Researcher: The target is a GatB/YqeY domain-containing protein from Lentilactobacillus.

Target sequence: MSINEQLNSDLKASMKAKDKIKLGVIRGLKSQITNAKVDNNNEDLTDEQVGQIVLKEIKQIKESIAEFKKGNRDDLVADQEEKLKLTEVYAPAQMSEEEVSKVVSETISEVGAESMADFGKVMGAIMPKVKGQADGSVINKLVKEHLQS

Starting minibinder: DDEREFFRLVLQIYDFFNELVFLIEIIAEDGGNEEYFEELEEVLEEFRRYLRRLQRFLERRGYSLEVIFEEEGERIGLYLIIRRQ

Modeller: All structures and binding outcomes here are computed predictions, not measurements.

Researcher: The first trial is F22V in the binder's helix 1, where F22 rests against target L11, K12 and M15. True or false: predicted binding changes very little.

Modeller: True, so the starting design remains the current lead. Valine still meets target K12 and M15 but no longer reaches L11. A smaller hydrophobic side chain apparently covers enough of this patch.

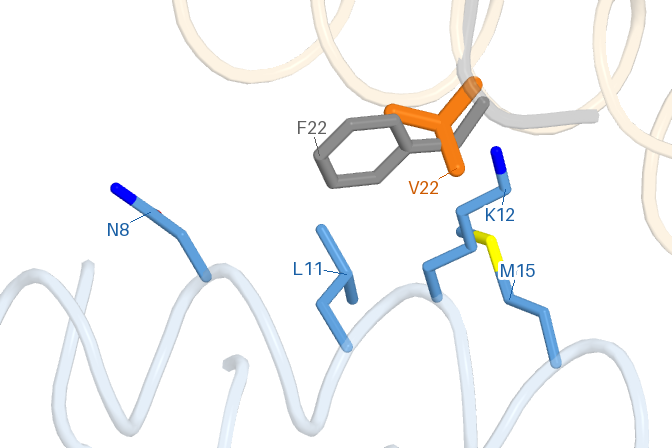
F22V beside target N8, L11, K12 and M15, with the old side chain gray, the new one orange and target residues blue. Each close-up shows one of several predicted models, with close polar atoms joined by dashes; the text counts only contacts that most of the models share.

Researcher: Next come D15A and E19M. Binder D15 hydrogen-bonds to target T34, while E19 lies against target L11 and M15 and forms a salt bridge with R27. Is this a gain or a loss?

Modeller: A large predicted loss. The variant has no reliable placement on the target. Neither new side chain can replace those polar bonds, which may explain it, though their effects cannot be separated.

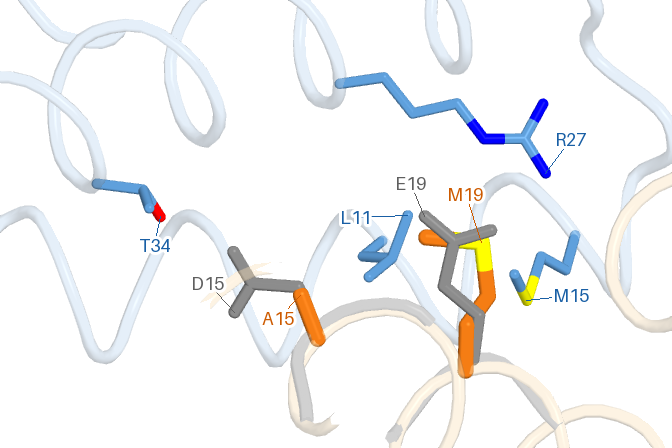
D15A and E19M laid onto the earlier design's pose, with target L11, M15, R27 and T34.

Researcher: In helix 2, binder Y36 touches target K16 and K18 and hydrogen-bonds to the K16 backbone. Does Y36W help or harm?

Modeller: It harms predicted binding greatly. Tryptophan contacts both lysines and adds target M15, but the backbone hydrogen bond disappears, as does binder L11's contact with target K37. The tyrosine hydroxyl probably supplies an anchor that a bigger ring cannot replace.

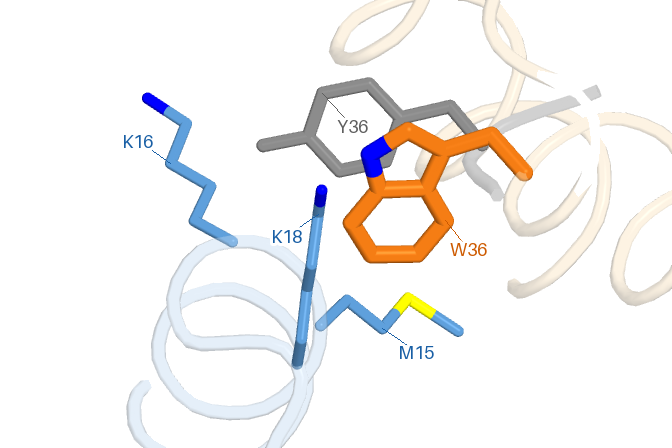
Y36W with target M15, K16 and K18.

Researcher: Binder D15 bonds to target T34, and I26 sits against target K12, M15 and K16. Would D15N with I26L bind more weakly than the current lead, or more strongly?

Modeller: More weakly, by prediction. Asparagine keeps the T34 bond, but leucine loses target K12 and binder Y36 loses its backbone bond. New polar contacts elsewhere do not seem to compensate. Either the lost charge or the altered branching could be responsible.

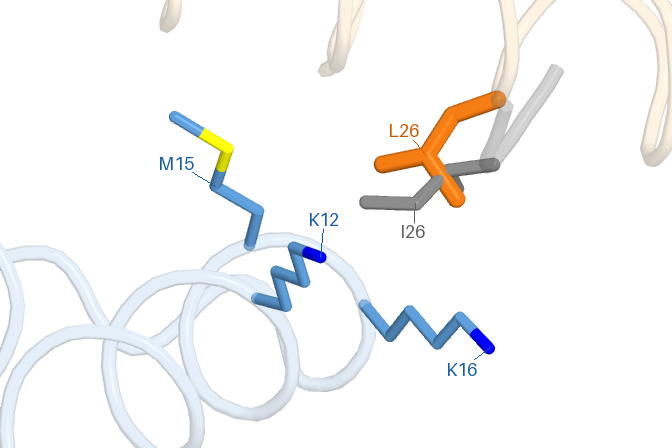
I26L with target K12, M15 and K16.

Researcher: F22K and E25D change the binder's ring over target L11, K12 and M15, and its glutamate paired with K12. True or false: predicted binding hardly moves.

Modeller: False; it deteriorates sharply, and no dependable bound arrangement emerges. Since valine is tolerated at 22, the trouble may be a positive charge on a greasy patch beside target K12. The shorter aspartate may also struggle to reach that lysine.

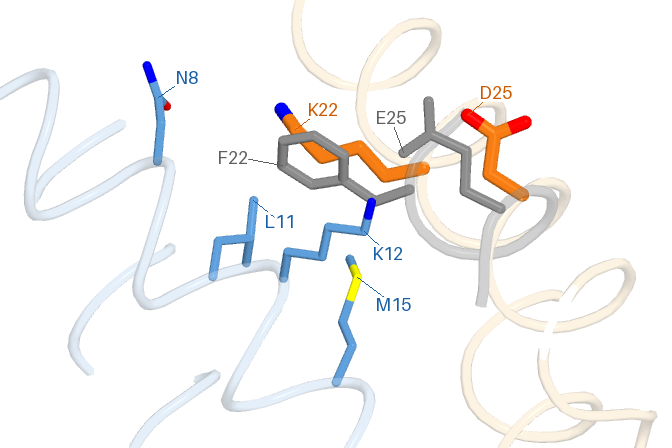
F22K and E25D with target N8, L11, K12 and M15.

Researcher: Binder L11 contacts target T34 and K37, and binder E39 in helix 2 forms a salt bridge with target R27. Is L11F with E39I a gain or a loss?

Modeller: A predicted gain, and this becomes the current lead. Phenylalanine keeps leucine's partners and extends to target V38 and N42. Isoleucine only grazes target M15, K18, K20 and L23, while binder E42 pairs with K20. The ring's wider coverage is a plausible reason, but neither mutation is tested alone.

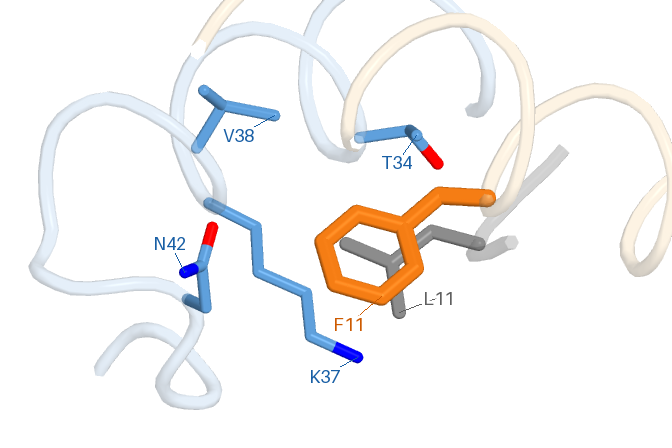
L11F with target T34, K37, V38 and N42.

Researcher: Early in helix 1, binder R4 touches target V38 and pairs with D39, while F7 leans on target N42. Do R4A and F7I together help or harm?

Modeller: They do severe harm to modelled binding. Isoleucine still meets N42, but alanine scarcely reaches V38 and cannot form the salt bridge. Losing arginine's reach and charge may loosen this end, and losing the ring could contribute.

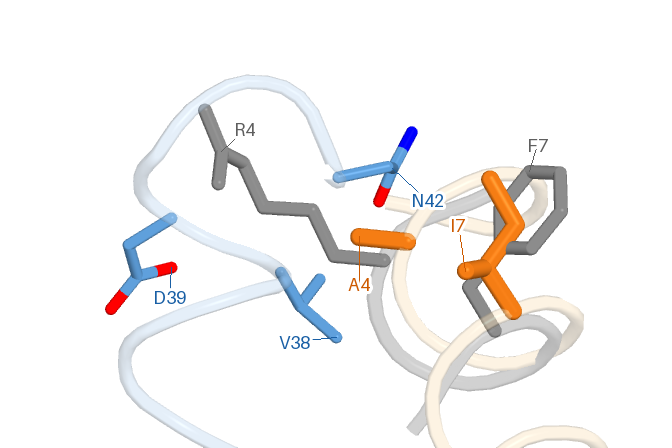
R4A and F7I with target V38, D39 and N42.

Researcher: Binder E19 contacts target L11 and M15 and pairs with R27, whereas E29 just brushes target K16. Would E19R with E29R make binding weaker or stronger?

Modeller: Far weaker, the prediction says, with no trustworthy docked position. Both mutations put positive charge near positive target residues, so repulsion is a likely cause.

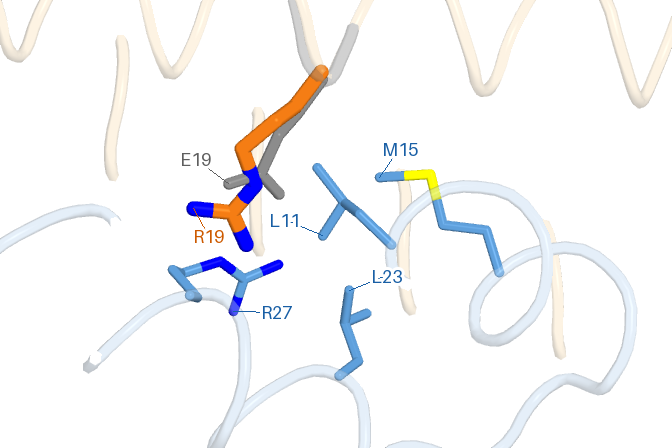
E19R laid onto the earlier design's pose, with target L11, M15, L23 and R27.

Researcher: Binder L23 in helix 1 makes only glancing contact with target M15. True or false: L23I changes predicted binding very little.

Modeller: False; it improves, and L23I joins the current lead. Isoleucine settles against M15, and binder I39 now sits properly against target M15 and L23. The two side chains are the same size, so branching closer to the backbone probably gives a better fit.

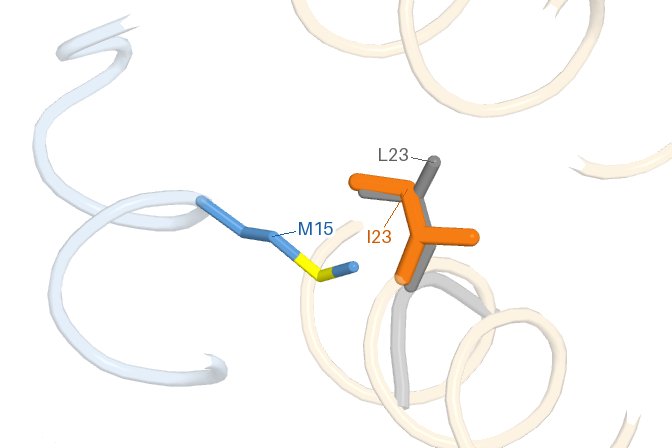
L23I with target M15.

Researcher: Now E19I and E35L. Binder E19 has its salt bridge to target R27 and contacts with L11 and M15, and E35 in helix 2 touches target K18. Gain or loss?

Modeller: A heavy predicted loss, leaving the binder's placement uncertain. Methionine, arginine and isoleucine at 19 all accompany this result, which suggests the glutamate matters, although each comes with a second mutation.

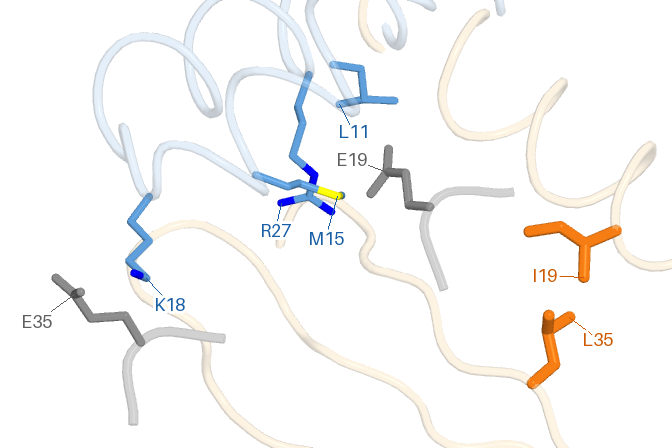
E19I and E35L laid onto the earlier design's pose, with target L11, M15, K18 and R27.

Researcher: In helix 1, binder R8 lies against target N35, and I26 against target K12, M15 and K16. Does R8Y with I26V help or harm?

Modeller: It harms predicted binding. Tyrosine hydrogen-bonds to target S31 and touches T34 and N35, but binder Q12 loses its hold on S31 and T34. Valine retains only K16. The tyrosine may merely displace a neighbour's contacts while valine covers less surface.

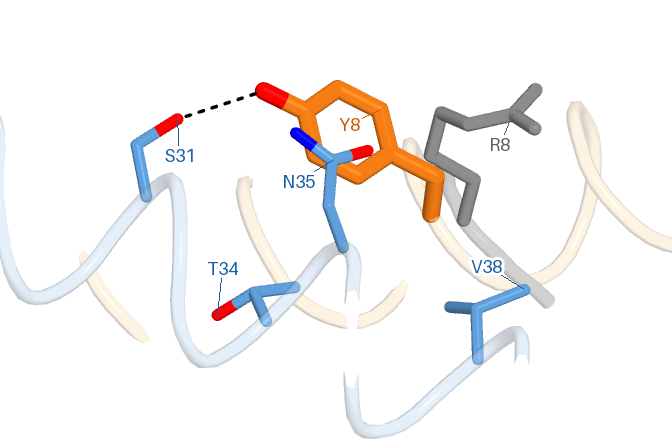
R8Y with target S31, T34, N35 and V38.

Researcher: Binder Q12 hydrogen-bonds to target S31 and N35 and touches T34, while V43 in helix 2 skims target R27. Would Q12F with V43I bind more weakly or more strongly?

Modeller: More strongly, as modelled, and both mutations enter the current lead. Phenylalanine lies across S31, T34 and N35, isoleucine lightly touches target M15 and R27, and binder F22 regains contact with M15. A broad ring may suit this polar surface better than exposed hydrogen bonds, which compete with water, though V43I could share the credit.

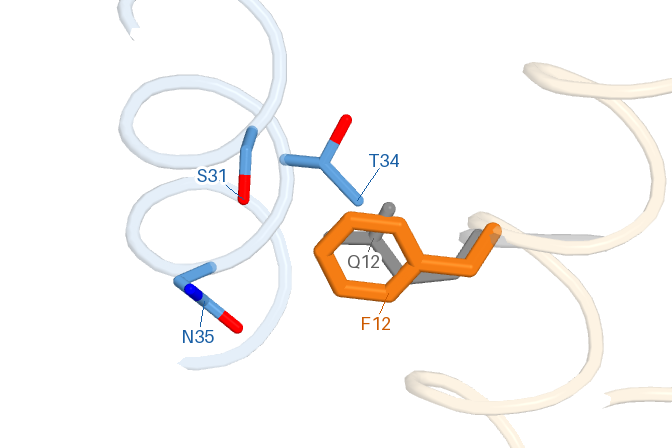
Q12F with target S31, T34 and N35.

Researcher: I26V returns, now with N33Q. Binder I26 covers target K12, M15 and K16, and N33, in a loop, hardly reaches target K18. True or false: predicted binding stays much the same.

Modeller: True, and the current lead stands. Valine loses M15, while the longer glutamine hydrogen-bonds to K18 and binder E29 pairs with target K12 and K16. These additions may offset the reduced packing.

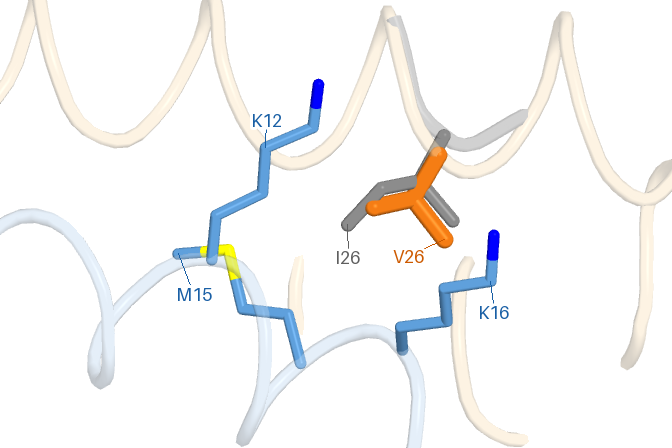
I26V with target K12, M15 and K16.

Researcher: In the current lead, binder F22 touches target L11, K12 and M15. Is F22V a gain or a loss in this setting?

Modeller: Seemingly neither; the prediction is a wash, so F22 stays. Valine again keeps K12 and M15, and binder E25 loses its salt bridge to K12. Neither the ring nor that bridge appears essential here.

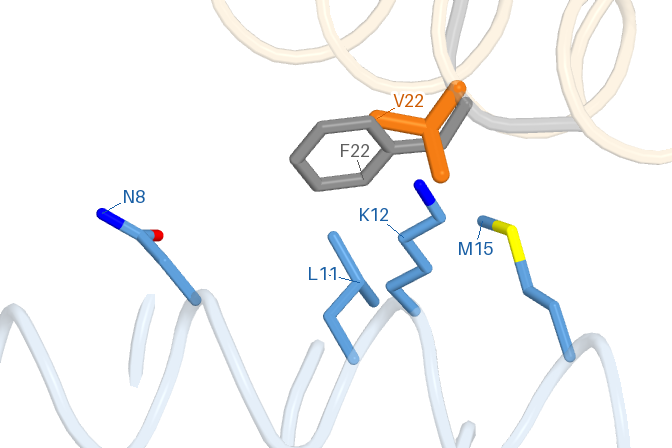
F22V with target N8, L11, K12 and M15.

Researcher: Binder F11 rests on target K37, V38 and N42, and E46 in helix 2 pairs with target R27. Do F11E and E46H help or harm?

Modeller: They harm predicted binding badly, and no convincing complex forms. Glutamate puts charge where a ring covered V38, and the mostly neutral histidine is a poor partner for arginine. Either change could account for the loss.

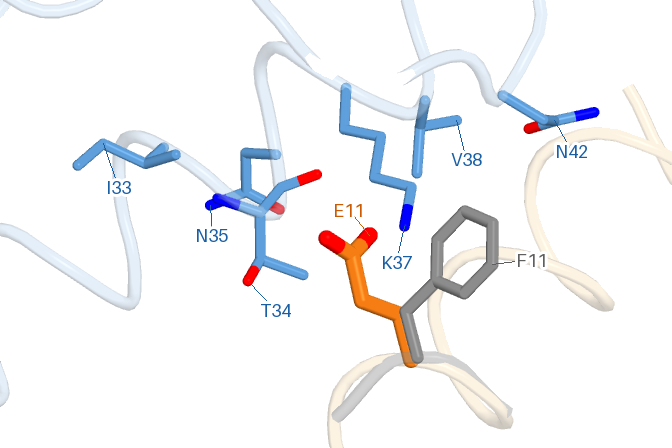
F11E laid onto the earlier design's pose, with target residues including T34, K37, V38 and N42.

Researcher: Binder F16 in helix 1 only brushes target R27. Would F16Y bind more weakly than the current lead, or more strongly?

Modeller: Probably neither; the predictions are roughly equal, and F16 stays. Tyrosine makes no consistent target contact, so its hydroxyl seems to have little to offer.

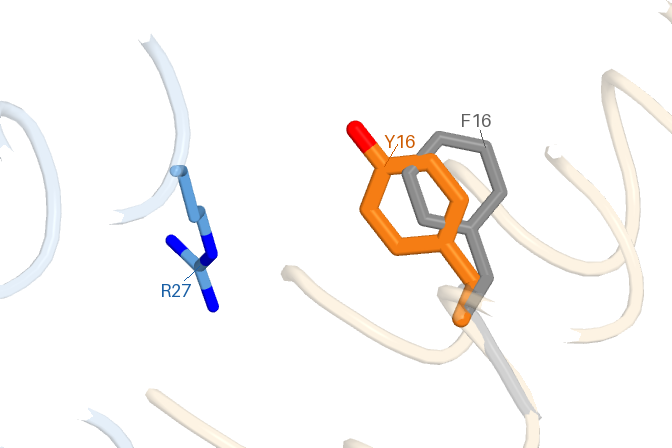
F16Y with target R27.

Researcher: Which design comes out best overall?

Modeller: The one carrying L11F, Q12F, L23I, E39I and V43I. Its predicted binding is far better than the starting design's, and its interface is modelled with confidence.

Final sequence: DDEREFFRLVFFIYDFFNELVFIIEIIAEDGGNEEYFEILEEILEEFRRYLRRLQRFLERRGYSLEVIFEEEGERIGLYLIIRRQ

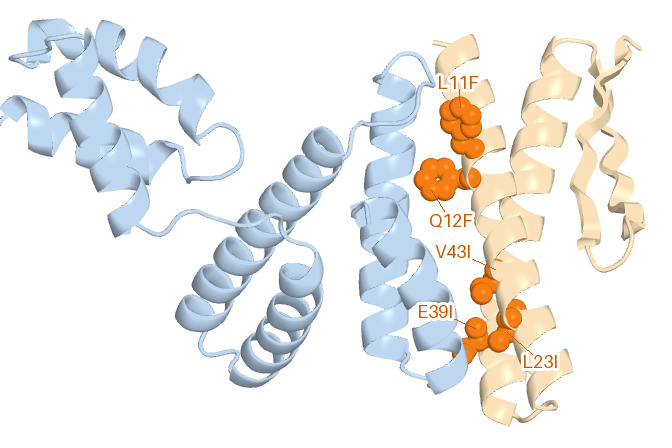
The whole final complex, with the target pale blue, the binder pale orange and side chains that differ from the start as orange spheres.

Researcher: What does this target want from a binder?

Modeller: The predictions favor two packed patches supported by polar contacts. Along the target stretch from S31 to N42, they favor phenylalanines at binder 11 and 12, with R4 reaching target D39, F7 against target N42 and D15 bonded to target T34. Around target M15, they favor hydrophobic side chains of suitable shape: isoleucine at binder 23, 26 and 39, and phenylalanine or valine at 22. Binder 36 does better as tyrosine, which bonds to the target's K16 backbone.

Acidic binder residues complement the target's positive charges, with E19 and E46 facing R27, E25 facing K12, D30 facing K16 and E38 facing K20. The predictions disfavor tryptophan at binder 36. On the less certain evidence of paired mutations, they also argue against replacing binder E19, trimming R4 and F7, putting charge at 11 or 22, or pointing positive side chains at the target's lysines and R27.